# An antibody Fv against an ArnR1-like winged helix-turn-helix protein

The antibody covered a surface of helices, strands and loops on an ArnR1-like winged helix-turn-helix domain-containing protein from Candidatus Bathyarchaeota. Exposed leucines and arginines lay along the helical part, beside a glutamate-rich stretch of strand and loop. All structures and outcomes here were computational predictions, assessed at the interface rather than measured.

Target: MTGKRSEFEVVADILRAAALGSKESEVMAGCGLDREAFEKYMPAMVVLKLVSVEKEEGENFYRTTSRGLEFLRFYHGLKWLLWGKKFDFLLINILTRLKKDRHPYYVR

Starting Fv: VH: QVQLQQPGAELVKPGASVKLSCKASGYNITKFQMHWVKQRPGRGLEWIGRILPDFDITAYNEKFKSKATLTVDKPSSTAYMALSSLTSADSAVYYCARNGDDDELSFHYWGQGTTLTVSS VL: QAVVTQESALTTSPGETVTLTCRSSTGAVTTSKYVNWVQEKPDHLFTGLIGGTNNRLPGVPARFSGSLIGDKAALTITGGQTEDEAIYFCALRYGREFVFGGGTKLTVL

Co-folded model of the target and the binder:
Amino acid sequence: MTGKRSEFEVVADILRAAALGSKESEVMAGCGLDREAFEKYMPAMVVLKLVSVEKEEGENFYRTTSRGLEFLRFYHGLKWLLWGKKFDFLLINILTRLKKDRHPYYVR
Amino acid sequence: QVQLQQPGAELVKPGASVKLSCKASGYNITKFQMHWVKQRPGRGLEWIGRILPDFDITAYNEKFKSKATLTVDKPSSTAYMALSSLTSADSAVYYCARNGDDDELSFHYWGQGTTLTVSS
Amino acid sequence: QAVVTQESALTTSPGETVTLTCRSSTGAVTTSKYVNWVQEKPDHLFTGLIGGTNNRLPGVPARFSGSLIGDKAALTITGGQTEDEAIYFCALRYGREFVFGGGTKLTVL
Repeated sequence: MTGKRSEFEVVADILRAAALGSKESEVMAGCGLDREAFEKYMPAMVVLKLVSVEKEEGENFYRTTSRGLEFLRFYHGLKWLLWGKKFDFLLINILTRLKKDRHPYYVR
Repeated sequence: QVQLQQPGAELVKPGASVKLSCKASGYNITKFQMHWVKQRPGRGLEWIGRILPDFDITAYNEKFKSKATLTVDKPSSTAYMALSSLTSADSAVYYCARNGDDDELSFHYWGQGTTLTVSS
Repeated sequence: QAVVTQESALTTSPGETVTLTCRSSTGAVTTSKYVNWVQEKPDHLFTGLIGGTNNRLPGVPARFSGSLIGDKAALTITGGQTEDEAIYFCALRYGREFVFGGGTKLTVL
């Protein structure tokens, strides 16, 4: 069960998890998907050519296509436009009683 | 023309860290994967890892997971590989390499390499 | 962990056809390994030749071709030239990672 994520966020999570290639179990674990959710999303994403699948050592191996990467870029851009403003979210975090122990970016 | 510019040499002491650079020109660094490769005499080539800069997604050779960290500075069009806890085994030539336009899993363009010497 | 094996050295003559091979310790080399061939010339001059088993990269001379022969990947140089004297590496994809072969030194006499 995917919990409270929108359907597009689940799709985006799968596209990130498979961006450099991933086994079925790795996609499921990385995206927090049970079997029911995986079977809901992955076959459709393969049909839409957002993800390709091939056999590697007898197992399905999923890799995000260029079309899938374009989808992810559009989705990321759309989220940016709607919530604005990366700085608006960062400003809320800087006022910042949340997530201060775990910065998302460590190295520059 | 795609160019990947690397410094020719770096000299560092054991136990230190270093950040090797790869400056990309002639294309948009965010649109392609960047690989890093190690070459020691008589030991051939070792693939270290790759980064998909647009999303900061990386994959590493298991042998290098605790040694190397890949990043990209998009404004300067520069890819970086940080190497930590240096020993003499890290002395090598290090290359960056970019995939080809129509083959995202290729090693089409290469930098000239940076010779890293770890010496007391 | 996979080992990728290549001939250590081969000799050919100008105009001759030579085939370099690349073997995987895990079994037959298939298209899922996305075989790459890379050329190293003196002073660490690396150039990609082939990606995706048989896909000649832009700017690479037509005499270079990639294929699968039996259980191995192969790089064939048809009508080799003296400037083809170099070290040739193959790379195979395993999951998210790549493994390079040891390299073949090609001498053109």

Heavy- and light-chain residues carry the prefixes H: and L:, and unprefixed residues belong to the target. Numbering is sequential along each chain. Each mutant was built from and compared with the current lead, initially the starting Fv.

## CDR-H2 and the light-chain loops

Mutant 1 combined H:F55D + L:S32N + L:R96Y. H:Phe55 had rested against Leu72 and Arg73, L:Ser32 had grazed Glu54 and Lys55, and L:Arg96 had lain on Leu20 while hydrogen-bonding to the Gly21 backbone. Predicted affinity decreased sharply, and no reliable binding mode emerged. Replacing an aromatic ring with a carboxylate beside a leucine may have been costly, though the edits could not be separated.

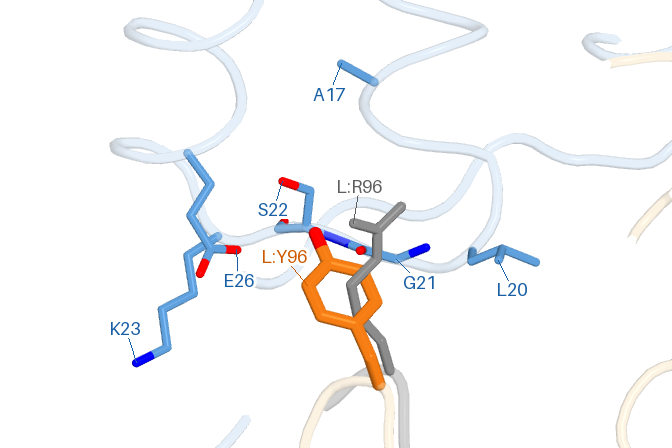
L:R96Y, overlaid on the earlier pose near Ala17, Leu20, Gly21 and Ser22, with the old side chain gray, the new one orange and target residues blue. The close-ups each come from a single predicted structure, whose polar contacts are dashed; the text follows the consensus of the predictions, so the two can differ.

In mutant 2, H:D54P + L:Y34N replaced an aspartate salt-bridged to Arg73 and a tyrosine hydrogen-bonded to Glu54 and Arg63. The pair was predicted to be severely damaging. Neither new residue kept a stable contact, probably because proline lacks charge and asparagine lacks reach. L:Gly95 also lost its backbone bond to Glu56, which L:Ser32 and L:Arg93 engaged instead.

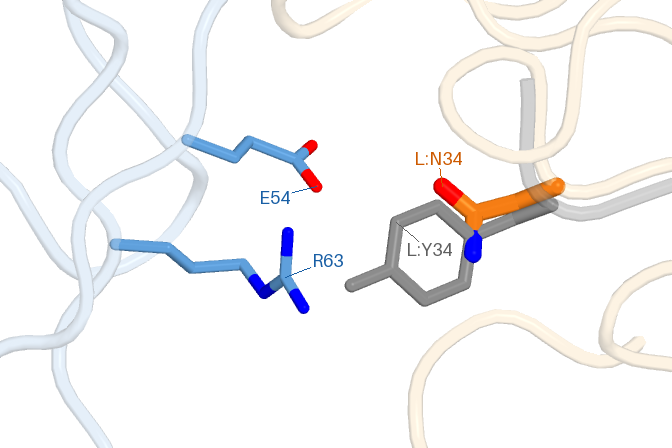
L:Y34N, shown with Glu54 and Arg63.

Mutant 3, H:I57F + L:G95L, enlarged an isoleucine that sat on Arg16, Ala19 and Leu20, and the glycine whose backbone bonded to Glu56. This was expected to hurt. H:Phe57 additionally reached Leu72, and L:Leu95 leaned on Lys23, Glu56 and Phe61, but the backbone bond disappeared and L:Lys33 switched its salt bridge from Glu57 to Glu56. Extra packing apparently failed to repay the disturbed polar contacts.

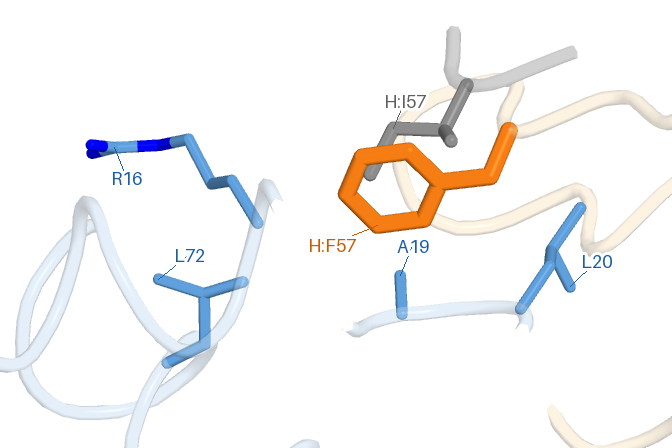
H:I57F, shown with Arg16, Ala19, Leu20 and Leu72.

H:K31W + H:F55L + L:Y34W made mutant 4. H:Lys31 had sat near the similarly charged Arg73, H:Phe55 on Leu72 and Arg73, and L:Tyr34 within bonding reach of Glu54 and Arg63. Predicted affinity fell steeply, leaving no dependable pose. Leucine may have been a poor substitute for a flat ring, or either tryptophan too bulky.

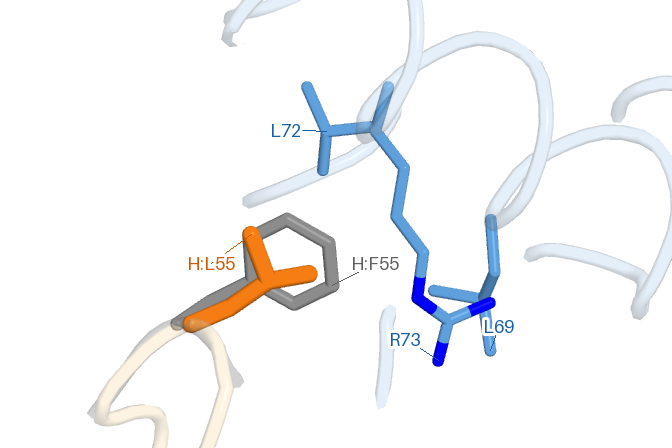
H:F55L, overlaid on the earlier pose near Leu69, Leu72 and Arg73.

## CDR-H1, CDR-H3 and the surface from Arg63 to Arg73

Mutant 5, H:K31R + H:D102P, changed the lysine near Arg73 and an aspartate with no persistent contact. It was predicted to be advantageous and became the current lead. H:Arg31 formed a salt bridge with Glu70 and lay against Arg73 despite their like charges, as flat guanidinium groups can. H:Pro102 only brushed Ser66, but H:Asp103 gained hydrogen bonds to Arg63 and Ser66, while H:Glu104 lost its Arg63 salt bridge. H:Phe55 also reached Leu69. Proline may have shaped the loop favorably, although either edit could have supplied the gain.

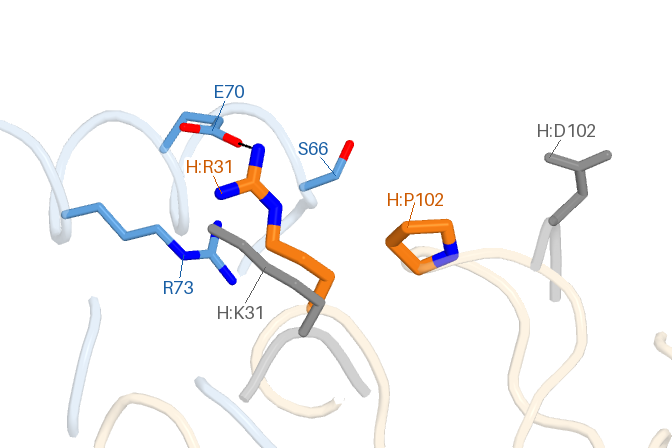
H:K31R + H:D102P, shown with Ser66, Glu70 and Arg73.

Mutant 6 carried H:R31S + H:D54G + L:G95S, altering the partners of Glu70, Arg73 and Glu56, respectively. Predicted affinity decreased. L:Ser95 preserved the backbone bond to Glu56, but both shortened heavy-chain residues lost touch with the target, making their missing salt bridges the likelier cause.

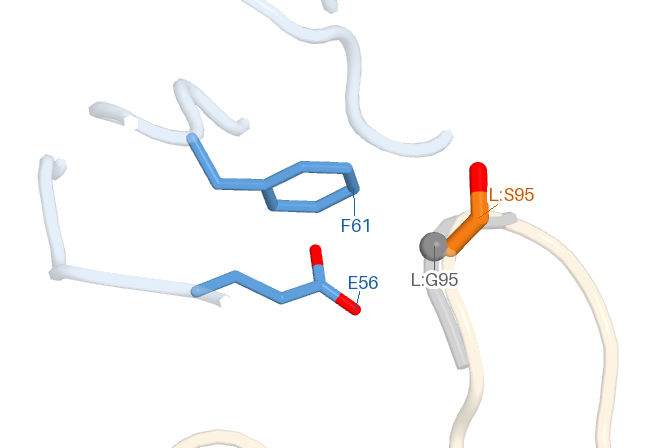
L:G95S, shown with Glu56 and Phe61.

In mutant 7, H:D103G + L:S32L replaced the aspartate bonded to Arg63 and Ser66 and the serine skimming Glu54 and Lys55. The combination was expected to hurt badly. H:Gly103 kept only its backbone bond to Arg63, and the antibody shifted. L:Leu32 met Glu59 and Phe61, while CDR-H2 lost packing against Ala19, Leu69 and Arg73. Losing the Ser66 anchor, adding a hydrophobic side chain, or both may have displaced it.

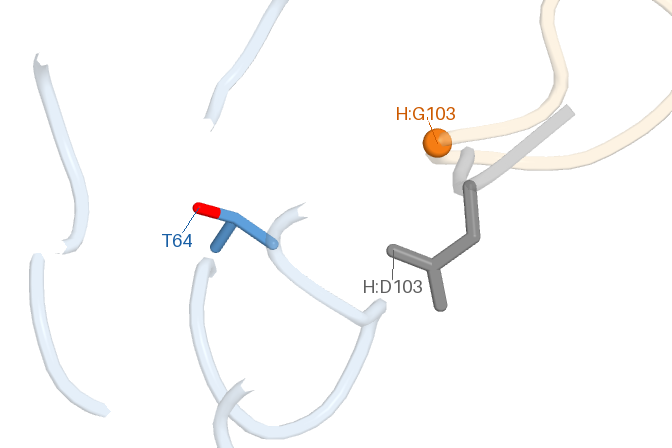
H:D103G near Thr64, with the earlier binder overlaid on the new pose.

Mutant 8, H:P102F + L:S32R, enlarged residues that had lightly touched Ser66 and the Glu54–Lys55 stretch, respectively. It was predicted to be damaging. L:Arg32 lay against Glu54 and bonded to the Lys55 backbone, but H:Phe102 found no lasting partner. H:Asp103 lost its hydrogen bonds to Arg63 and Ser66 as H:Glu104 regained Arg63. This reversal supported the idea that proline had organized the loop.

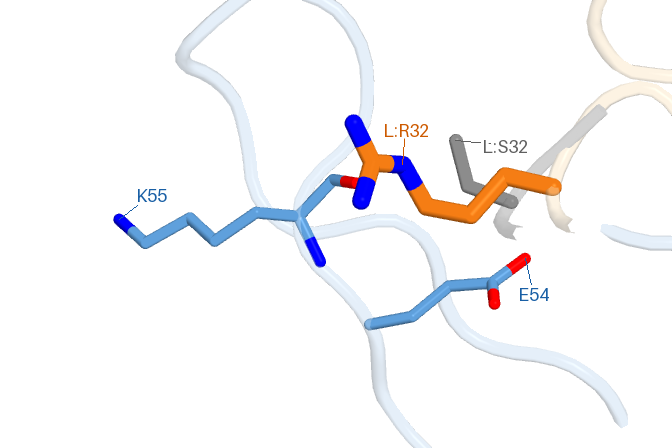
L:S32R, shown with Glu54 and Lys55.

## The Leu20 loop, Leu69 and the acidic strand

Mutant 9 introduced H:F55I + L:R96W. The phenylalanine had covered Leu69, Leu72, Arg73 and His76, and the arginine had touched Gly21 and bonded to its backbone. Predicted affinity dropped heavily, with no trustworthy pose. Branched isoleucine probably could not span that helical face, and tryptophan could not readily reproduce arginine's flexible hydrogen bonding. Either loss might have sufficed.

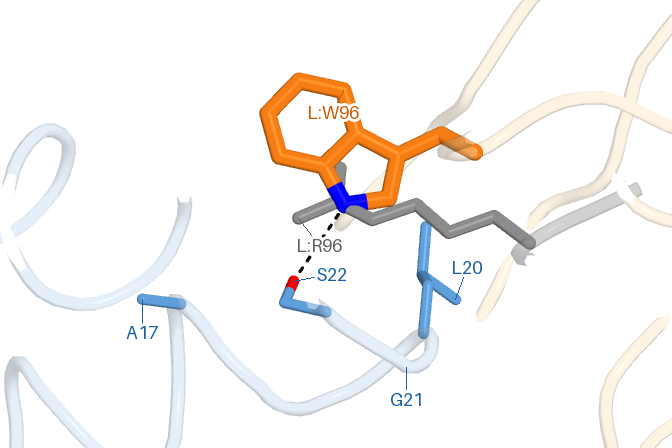
L:R96W, shown with Ala17, Leu20, Gly21 and Ser22.

In mutant 10, H:T58I + L:Y34H changed a threonine at the edge of Leu20 and the tyrosine that lay against Glu54 and bonded to it and Arg63. Predicted affinity increased, and both edits entered the current lead. H:Ile58 remained peripheral, L:His34 kept only the Glu54 hydrogen bond, and L:Arg93 lost a salt bridge to Glu56. These contacts did not explain the gain, though a compact polar ring may have suited the site better than the other side chains tried.

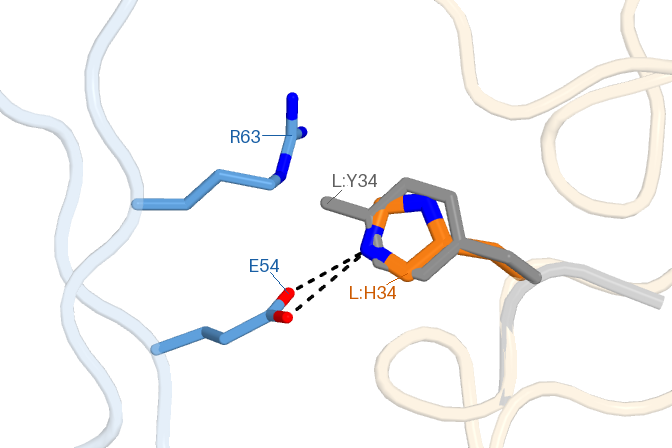
L:Y34H, shown with Glu54 and Arg63.

Mutant 11 was H:L52W + H:D54G + L:R93G. H:Leu52 had touched Leu69, H:Asp54 had paired with Arg73, and L:Arg93 had formed a salt bridge with Glu54 while resting on Phe61. The set was predicted to be highly damaging, and no convincing complex formed. Removing charge pairs on both sides of the interface was a plausible cause.

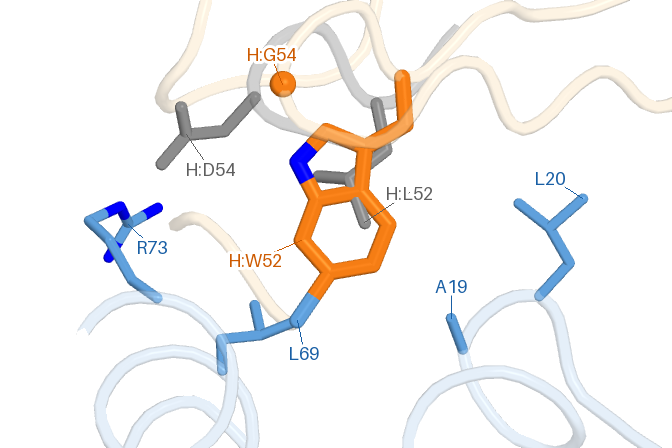
H:L52W + H:D54G, shown with Ala19, Leu20, Leu69 and Arg73.

H:L52G + H:L105F + L:R93L, mutant 12, altered the leucines touching Leu69 and Arg63, respectively, and the arginine engaging Glu54 and Phe61. It was expected to hurt greatly, and its placement was uncertain. L:Leu93 could offer Phe61 a hydrophobic surface but had no charge for Glu54. The heavy-chain edits may also have spoiled the fit.

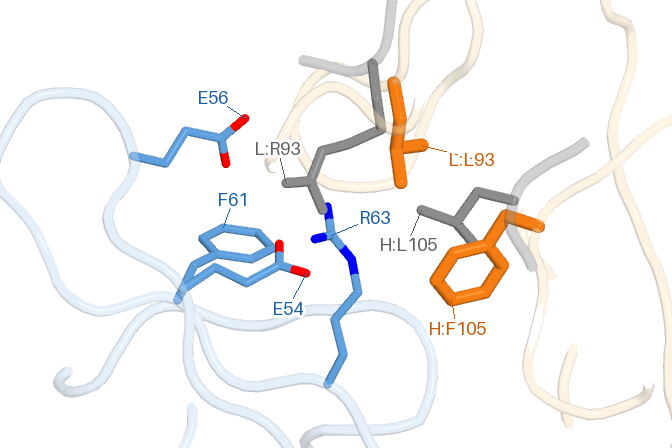
L:R93L + H:L105F, shown with Glu54, Glu56, Phe61 and Arg63.

Mutant 13, H:R31Q + H:L52W + L:R93Y, replaced residues then lying against Arg73, Leu69 and the Glu54–Phe61 pair, respectively. Predicted affinity decreased markedly, again without a credible pose. Small, aliphatic and aromatic replacements of L:Arg93 had all accompanied this result, suggesting that its charge mattered, but H:Leu52 had changed each time too.

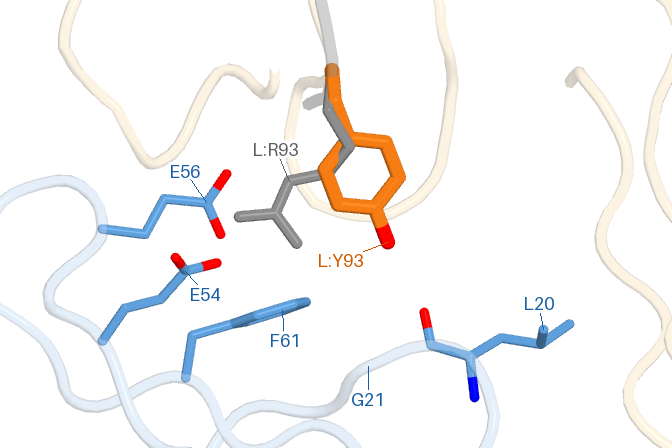
L:R93Y, overlaid on the earlier pose near Leu20, Glu54, Glu56 and Phe61.

## Arg16, the Glu56–Glu57 edge and Ser66

Mutant 14 combined H:I57L + H:H108D + L:K33R. The isoleucine had covered Arg16, Ala19 and Leu20, the histidine had no regular partner, and the lysine then only skirted Glu56 and Glu57. The edits were expected to help, giving a new current lead. H:Leu57 retained Arg16 and Leu20, L:Arg33 formed salt bridges with both glutamates, and H:Asp108 stayed unengaged. The backbones of H:Phe55 and H:Pro102 gained bonds to Arg16 and Arg63, respectively, while CDR-H2 loosened from Leu69 and H:Thr30 lost a bond to Arg73. The benefit could have come from charge pairing or from the subtly reseated loops.

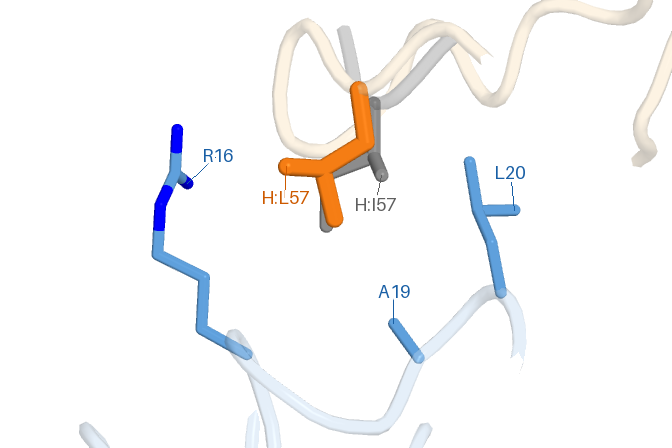
H:I57L, shown with Arg16, Ala19 and Leu20.

Mutant 15, H:I58T + L:R33K, reverted the isoleucine bordering Leu20 and the arginine paired with Glu56 and Glu57. It was predicted to be tolerated, with essentially no change, and the current lead was retained. H:Thr58 still grazed Leu20, while L:Lys33 gave up the salt bridges. Unless the reversions offset each other, neither position contributed much, which pointed to L:Y34H and to H:I57L or H:H108D for the earlier gains.

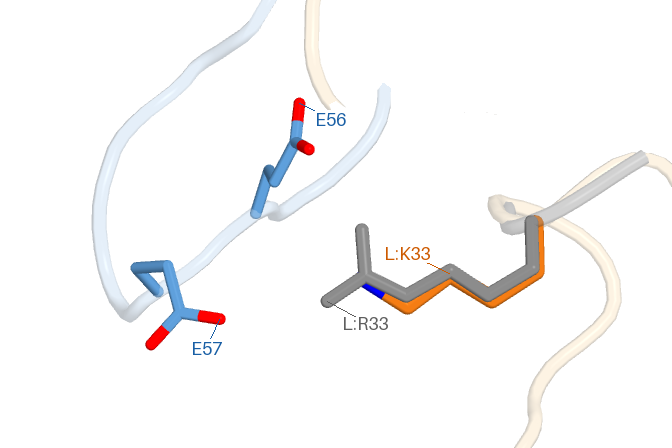
L:R33K, shown with Glu56 and Glu57.

Mutant 16 carried H:L52W + H:D103Q + L:Y94G. The leucine had lightly touched Ala19, Leu20, Leu69 and Arg73, the aspartate had bonded to Arg63 and Ser66, and the tyrosine had brushed Glu56. The result was predicted to be strongly damaging. H:Trp52 pressed against Ala19, Leu20 and Leu69, while L:Gly94 remained marginal. H:Gln103 met Thr65 and kept the bonds involving backbone atoms, but lost the Ser66 side chain. Despite new bonds to Arg16 and Ser22, packing weakened at Ser66, Arg73 and His76, suggesting that larger residues had unsettled the fit.

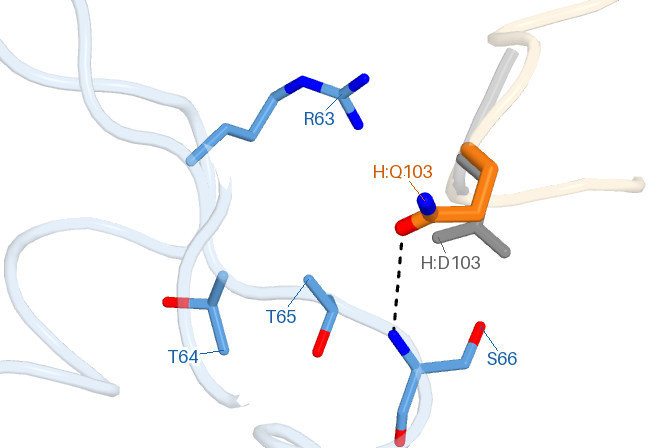
H:D103Q near Arg63, Thr64, Thr65 and Ser66, with the earlier binder overlaid on the new pose.

## The interface as a whole

Mutant 14 was the best design overall, carrying H:K31R + H:I57L + H:T58I + H:D102P + H:H108D + L:K33R + L:Y34H. Its interface was confidently modelled, and its predicted affinity was far above that of the starting Fv.

Final Fv: VH: QVQLQQPGAELVKPGASVKLSCKASGYNITRFQMHWVKQRPGRGLEWIGRILPDFDLIAYNEKFKSKATLTVDKPSSTAYMALSSLTSADSAVYYCARNGDPDELSFDYWGQGTTLTVSS VL: QAVVTQESALTTSPGETVTLTCRSSTGAVTTSRHVNWVQEKPDHLFTGLIGGTNNRLPGVPARFSGSLIGDKAALTITGGQTEDEAIYFCALRYGREFVFGGGTKLTVL

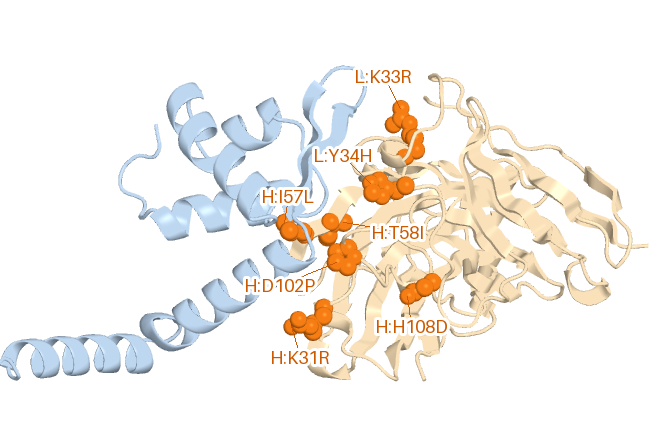
The final complex, with the target pale blue, the binder pale orange and side chains differing from the start as orange spheres.

Because edits always came in groups, individual preferences remained inferences. On the helical side, the predictions favored aromatic H:Phe55 across Leu72, Arg73 and His76, acidic H:Asp54 against Arg73, and H:Arg31 within reach of Glu70. Medium-sized aliphatic residues suited H:52 and H:57 near Leu20. Centrally, rigid H:Pro102 and short, hydrogen-bonding H:Asp103 suited Arg63 and Ser66.

On the light-chain side, the predictions favored positive L:Arg93 and compact, polar L:His34 at Glu54, glycine at L:95 beside Glu56, and L:Arg96 bonding to the Gly21 backbone. Either arginine or lysine served at L:33, and either threonine or isoleucine at H:58.

The changes to avoid were removing the charges at H:54 and L:93, losing the ring at H:55, disturbing the Ser66 hydrogen bonds, and adding bulk at H:52, L:32 or L:95. Predicted affinity depended more on preserving these complementary contacts than on simply covering more surface.